# Tuning a minibinder against a Vibrio quinol monooxygenase

The starting design was a helical minibinder of 88 residues, modelled with its third helix lying across helices and strands of a quinol monooxygenase from Vibrio.

Target sequence: MIHLTATFHAQPGKEQQLKEVLTQALEPTRHEEGCVRYQLFQDKDNASHFVFQEQFKDQEAFEFHGKTEHFARLINQIENLLECEPKLAFFNEL

Starting design: MTRPEKDRKYRGIFDRKLATVMALKARLERARTGPEAIMRRIEGVIDEMREVIARAGGDKAQQLSMELYVASVSVQLAYRRAARRAAQ

Structure prediction before any mutation:
Amino acid sequence: MIHLTATFHAQPGKEQQLKEVLTQALEPTRHEEGCVRYQLFQDKDNASHFVFQEQFKDQEAFEFHGKTEHFARLINQIENLLECEPKLAFFNEL
Amino acid sequence: MTRPEKDRKYRGIFDRKLATVMALKARLERARTGPEAIMRRIEGVIDEMREVIARAGGDKAQQLSMELYVASVSVQLAYRRAARRAAQ
């Protein structure tokens, strides 16, 4: 199991655009055979702050995810909406 | 070769190739024209790094795969910025 979070911060005024683009990635990613969990959250107190909670079956599933067309489309669409680079963090499940 | 020696070997090879990717990313970030050629070179090094991951095997391969994923996201964003500049 590969467990990670991906944190995104929208530029001022781009919060709704980022929300829409990130949301569009949900269905295609959830349809990947190796995707176990793919959830998107927006911070209740900070509309610019978004977090994906992600889980993939194994290393191969995770590498496949990074090569998908919908992942490439996501990267292309968020580039000019972000305040800073995304933060990716990996976890061991206890 | 022992598992610790194998892990150390492939960590070293991976790190050197990652440094090459980051140097090419820095060029990509400065590029005003021709970002596609630089990105193609980066993609070639990333393909080599995938081979290193496969040879490393075990828990080391999983660790290196996570590190490559992080680098790949950063590189792809840099490429999109460069492509936007080249189109202006």
């Amino acid at each position: 199991m590969i467990h990670l979070t991906a944190t995104f911060h929208a530029q001022p005024g781009k919060e709704q655009q980022l929300k829409e683009v990130l949301t569009q990635a949900l269905e295609p990613t959830r349809h990947e055979e190796g995707c176990v969990r793919y959830q998107l959250f927006q911070d209740k107190d900070n509309a610019s702050h978004f977090v994906f909670q992600e889980q993939f079956k194994d290393q191969e599933a995770f590498e496949f995810h990074g090569k998908t067309e919908h992942f490439a489309r996501l990267i292309n669409q968020i580039e000019n909406l972000l305040e800073c680079e995304p933060k990716l963090a990996f976890f061991n499940e206890l | 070769m022992t598992r610790p020696e194998k892990d150390r070997k492939y960590r070293g090879i991976f790190d050197r190739k990652l440094a090459t990717v980051m140097a090419l990313k820095a060029r990509l970030e400065r590029a005003r024209t021709g970002p596609e050629a630089i990105m193609r070179r980066i993609e070639g090094v990333i393909d080599e790094m995938r081979e290193v991951i496969a040879r490393a095997g075990g828990d080391k391969a999983q660790q290196l795969s996570m590190e490559l994923y992080v680098a790949s996201v950063s590189v792809q964003l840099a490429y999109r910025r460069a492509a936007r500049r080249a189109a202006q």

All structures and changes in binding described here were computed, not measured.

Early in helix 3, binder Q62, S65 and M66 met target I2, Q59, E63 and F90. In the middle, binder Y69, V70, V73 and L77 covered a largely hydrophobic surface that included target F62, F71, I75 and L88. At the far end, binder R80, R81 and R84 lay around target E79. From helix 2, binder R50 reached target K67. Each variant was built on the current lead, the best design up to that point, and compared with it.

## Along the face of helix 3

The first variant, Y69V, replaced a ring that rested against target F62, H65, F71 and L88. Adding it was predicted to make binding far weaker. Valine reached only F62 of those four, probably because it was too short to fill the space the ring had occupied.

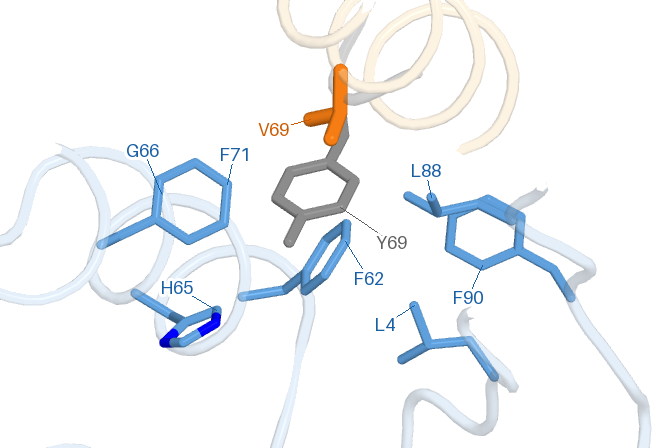
Y69V, with the old side chain gray, the new one orange and target residues, including F62, H65, F71 and L88, blue. Only one of the repeated predictions is pictured each time, with dashes for its possible hydrogen bonds; the discussion ignores those that don't recur across predictions.

Q62Y+R81Q changed both ends of the helix. Binder Q62 had touched target I2 and made a backbone hydrogen bond to Q59, while binder R81 lay against target E79 and formed a salt bridge with E85. The computed verdict was a large loss in affinity. No reliable pose emerged, so contacts could not explain the loss or divide it between the mutations.

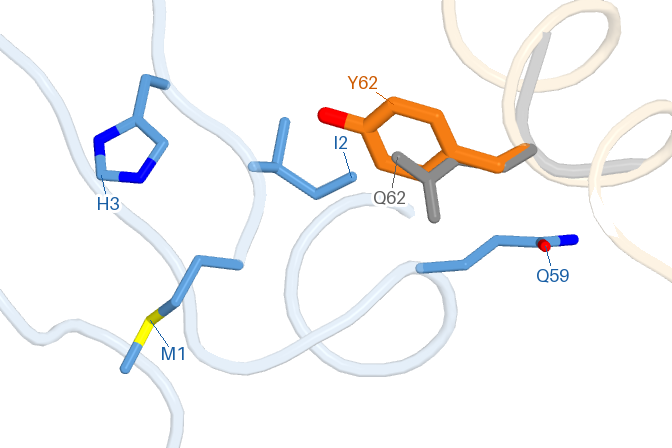
Q62Y, laid onto the earlier design's pose, near target M1, I2, H3 and Q59.

In Q76I+L77Y+R80N, the glutamine had only grazed the target, the leucine had nestled among target I75, I78, E79 and P86, and the arginine had hydrogen-bonded to target N76. In silico, affinity fell sharply. Binder I76 touched target I75 and binder N80 kept the hydrogen bond, but the tyrosine left target I75 and I78 for L82, C84 and E85. The ring may have been too bulky for the leucine's place, though this variant did not isolate it.

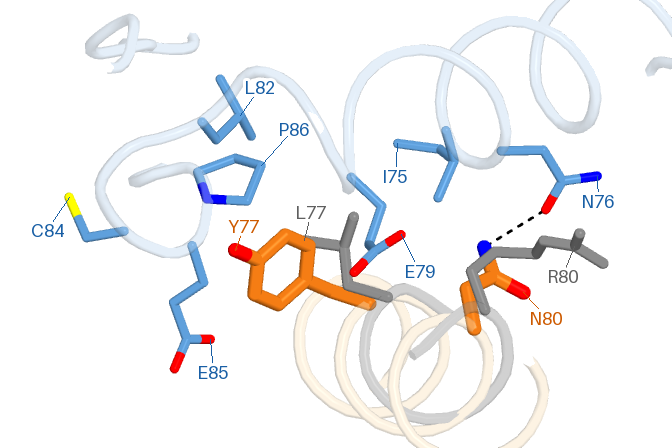
L77Y+R80N among target I75, N76, E79, L82 and P86.

K25L+M66R+R81M replaced a helix 1 lysine that skimmed target E85, the methionine against target I2 and F90, and the arginine paired with E85. A binder carrying all three was expected to bind much more weakly. It could not be placed on the target with confidence, which left the cause open.

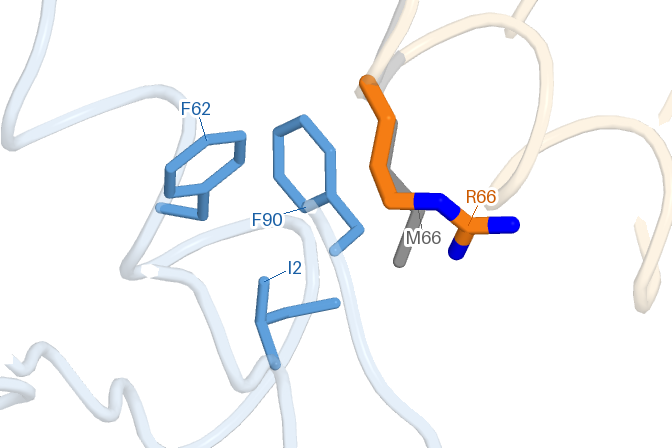
M66R, laid onto the earlier design's pose, beside target I2, F62 and F90.

S65A+V70N altered a serine hydrogen-bonded to target E63 and a valine resting on target L88 and F90. Adding the pair made modelled binding far weaker. The alanine lost target E63, and the asparagine kept only L88. Either the missing hydrogen bond or a polar amide on a hydrophobic surface could have been costly.

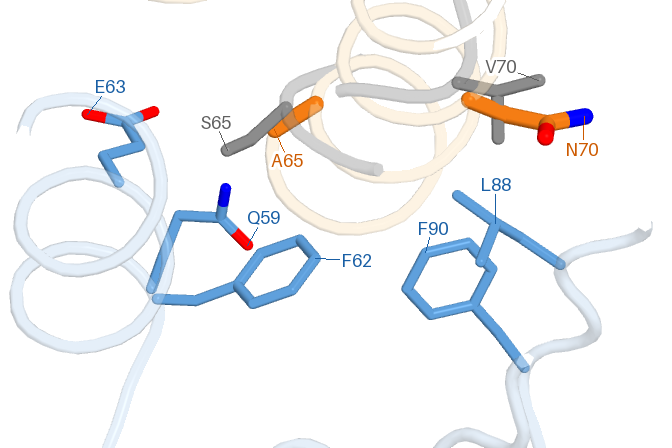
S65A+V70N with target Q59, E63, L88 and F90.

L77F+R81A+R84T changed the leucine beside target I75 and I78, along with the arginines that bridged to target E85 and E79. The prediction was a steep drop in affinity. Both salt bridges vanished, and the phenylalanine shifted toward target L82 and C84, as tyrosine had. Poor fit and lost charge pairing were both plausible causes.

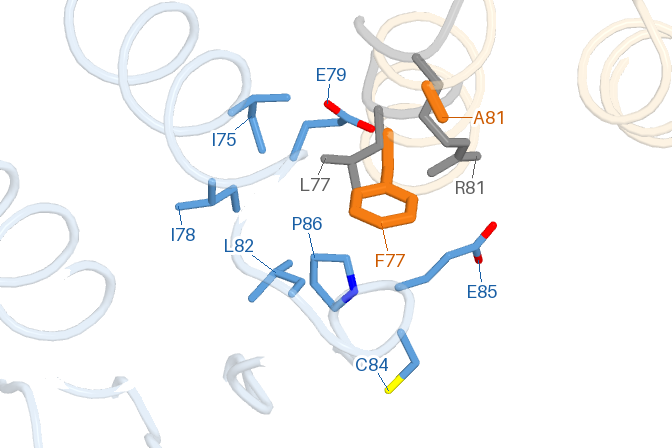
L77F+R81A near target I75, I78, E79, L82 and E85.

S65N+M66Y+Q76H replaced the serine bonded to target E63, the methionine on target I2 and F90, and the glutamine at the edge of target F71, A72 and I75. In silico, the combination greatly lowered affinity. With no dependable pose, there were no new contacts to interpret.

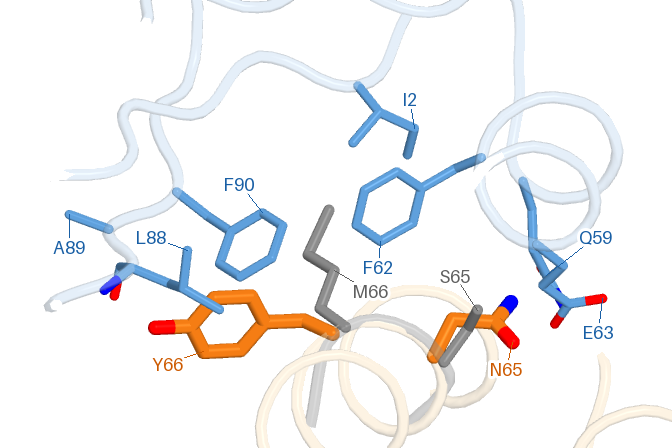
S65N+M66Y, laid onto the earlier design's pose, near target I2, Q59, E63 and F90.

L77W changed only the leucine lying among target I75, I78, E79 and P86. With tryptophan there, affinity was expected to fall a long way. Like the other two rings, it gave up target I75 and I78 for L82, C84 and E85, and distant binder Q62 lost its contacts too. This single mutation suggested that the site suited a compact aliphatic side chain better than an aromatic one. The starting design remained the current lead.

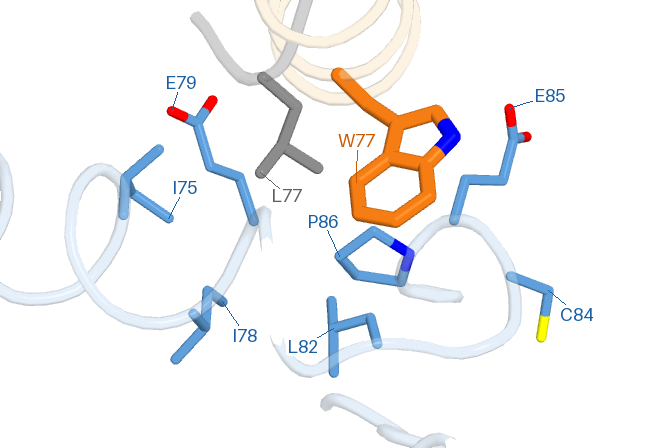
L77W among target I75, I78, L82, C84 and P86.

## The polar edges of the interface

R50Y+R80A removed two arginines, the first close to the like charge of target K67 and the second hydrogen-bonded to target N76. Adding these mutations was predicted to tighten binding. Binder Y50 lay against target E63 and K67, while binder A80 still touched target N76 and E79 without the hydrogen bond. Relief of charge repulsion was a likely reason, although neither mutation was tested alone. Both were carried forward in the current lead.

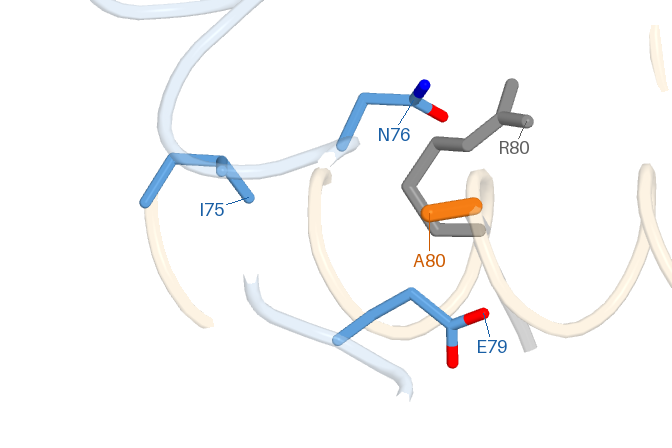
R80A beside target I75, N76 and E79.

A61G trimmed an alanine that only brushed target Q59. The computed result was a gain in affinity. Glycine made the same marginal contact, so the contacts did not explain the improvement. A61G joined the current lead.

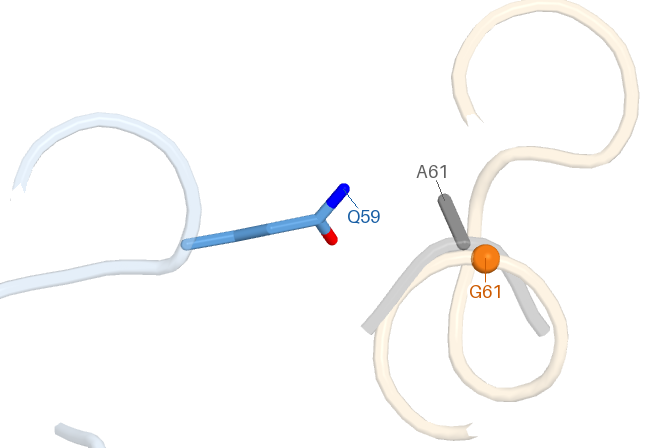
A61G next to target Q59.

G61S+Q62L+M66A changed that glycine, the glutamine touching target I2 and Q59, and the methionine on target I2 and F90. In silico, affinity dropped a great deal. Yet binder S61 gained a hydrogen bond to target Q59, and the leucine retained the glutamine's partners, while the alanine kept target F90 but lost I2. These contacts gave no clear cause, and showed that an extra hydrogen bond need not mean a better design.

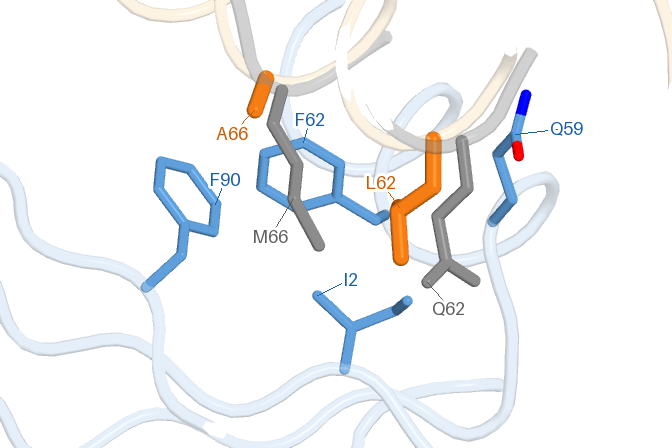
Q62L+M66A with target I2, Q59, F62 and F90.

I53K+R81E replaced a helix 2 isoleucine on the fringe of target Q59 and E63, and an arginine that now bridged to both target E79 and E85. A binder carrying the pair was expected to lose much of its affinity. The lysine formed a salt bridge with target E63, but the glutamate put a negative charge beside target E79. Turning attraction into repulsion there probably outweighed the new pairing.

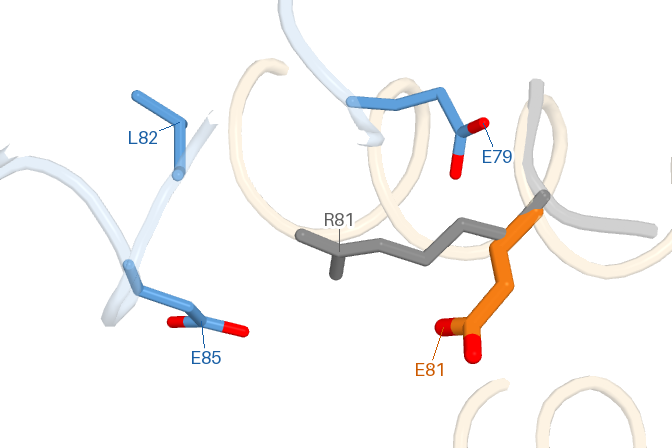
R81E facing target E79, L82 and E85.

## The hydrophobic patch and its surroundings

In M66E+Q76M+A83Q, the methionine had touched target I2 and F90, the glutamine had leaned on target I75, and the alanine had no steady partner. Adding the three made predicted binding tighter. Binder M76 reached target F71 as well as I75, binder Q83 hydrogen-bonded to target N76, and binder E66 kept only target F90. Wider hydrophobic coverage, the new hydrogen bond or both may have helped. All three mutations entered the current lead.

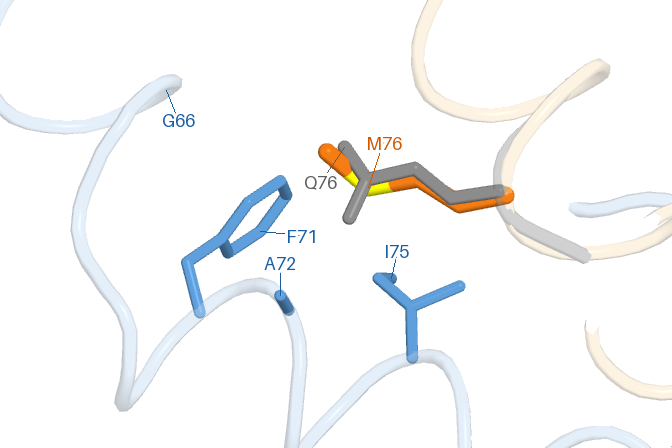
Q76M near target G66, F71, A72 and I75.

R40A+E66M removed a helix 2 arginine with no lasting target contact and reverted the glutamate beside target F90. The prediction showed no real difference in affinity. The alanine stayed clear of the target and the methionine regained target I2, which suggested that M66E had not driven the previous gain. The current lead was kept.

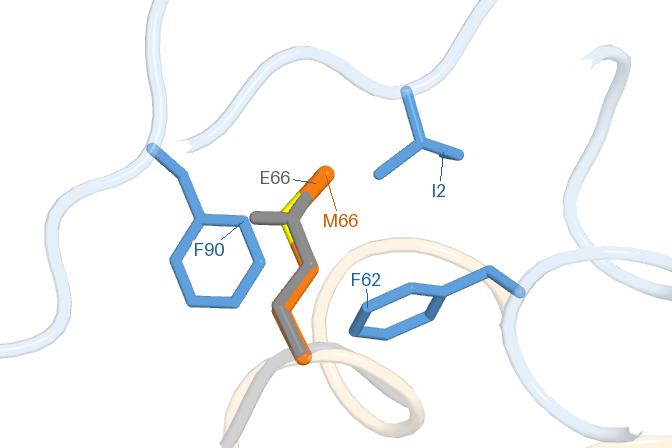
E66M beside target I2, F62 and F90.

E66K reversed the charge of the same glutamate on target F90. In silico, affinity was essentially unaltered. Lysine touched target I2 and F90, as methionine had. Since negative, neutral and positive residues fared alike, a flexible carbon chain probably mattered more here than the group at its tip. Binder E66 stayed.

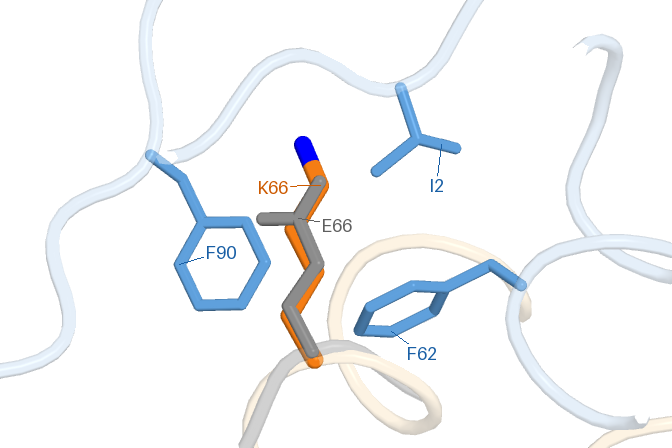
E66K beside target I2, F62 and F90.

Y69V was then tried in the current lead, where the tyrosine contacted target L4, F62, H65, G66, F71 and L88. With valine in its place, affinity was expected to fall. Again it reached only target F62, and contacts gained elsewhere, such as binder V70 with target F90, apparently could not make up for the ring.

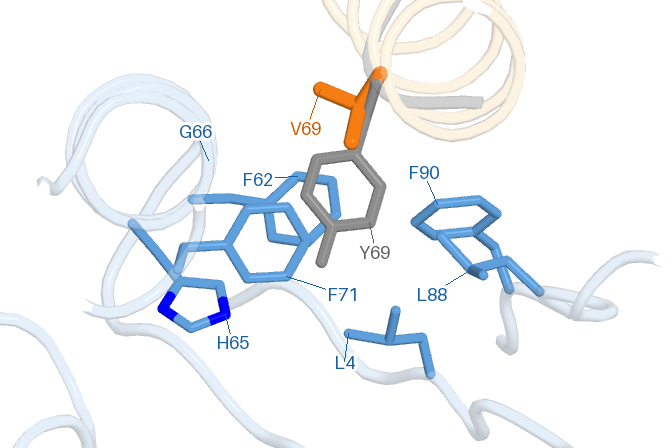
Y69V among target L4, F62, H65, G66, F71 and L88.

R81K exchanged the arginine bridging target E79 and E85 for another positive residue. Adding it left predicted binding about the same, and it was not kept. The lysine still touched target E79 but formed neither salt bridge, while binder S74 regained a hydrogen bond to target E85. Positive charge near this acidic patch may have counted for more than the exact pairing.

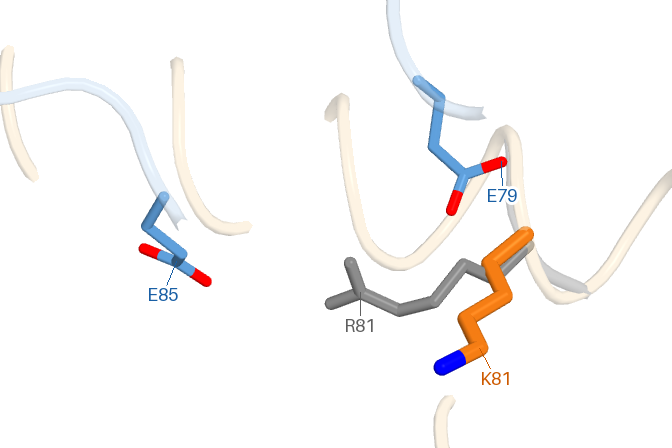
R81K with target E79 and E85.

R27E reversed a charge on helix 1, at a position with no steady target contact. The computed affinity showed no real change. The glutamate also stayed out of the interface, which probably explained the indifference, and it was not carried forward.

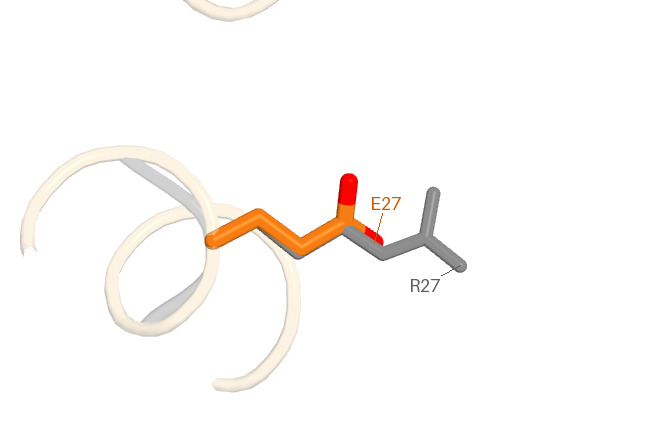
R27E, with no target residue close enough to be drawn.

Q63E+Y69F+S74P changed a glutamine without a steady partner, the tyrosine set against target F62, F71 and their neighbours, and a serine that grazed target E85. In silico, affinity held about steady, so the current lead stood. The glutamate found no partner and the proline rested on target E85. The phenylalanine kept target F62, G66, F71 and L88 while losing L4 and H65, which suggested that the ring mattered more than its hydroxyl.

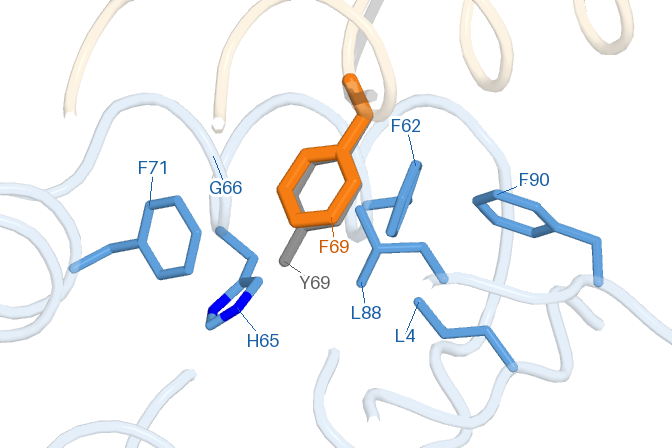
Y69F among target L4, F62, H65, G66, F71 and L88.

## The interface as a whole

The best design carried R50Y+A61G+M66E+Q76M+R80A+A83Q and was predicted to bind far better than the start, with a confidently modelled interface.

Final design: MTRPEKDRKYRGIFDRKLATVMALKARLERARTGPEAIMRRIEGVIDEMYEVIARAGGDKGQQLSEELYVASVSVMLAYARAQRRAAQ

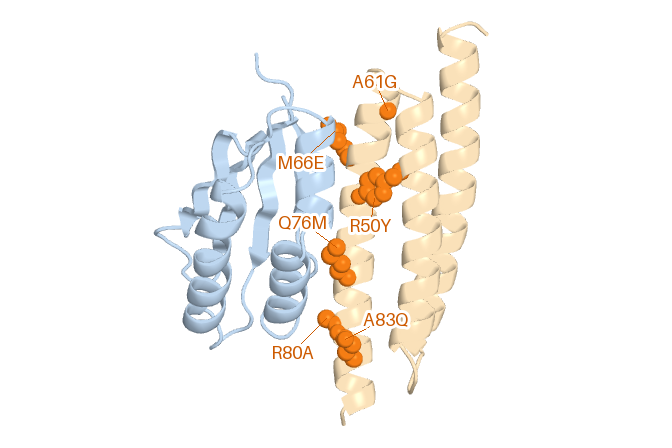
The final complex, with the target pale blue, the binder pale orange and side chains that differ from the start as orange spheres.

The predictions favored a helix with an aromatic ring at binder position 69, against target F62, F71 and L88, and a leucine at binder position 77, against target I75 and P86. Single mutations supported both: shrinking the first to valine or enlarging the second to tryptophan weakened modelled binding. Binder V70, V73 and M76 completed this hydrophobic face, though none was tested alone.

Around that face, the predictions favored arginine or lysine at binder position 81, near target E79 and E85, and glycine over alanine at binder position 61. Combined mutations pointed, less firmly, to an uncharged residue such as binder Y50 beside target K67, to hydrogen bonds from binder S65 and Q83, and to keeping binder R84 near target E79. Binder position 66 accepted methionine, glutamate or lysine.

Besides a small residue at binder position 69 or a bulky ring at 77, the predictions argued against a polar side chain at 70 and a negative charge at 81, although those last two were seen only alongside other mutations.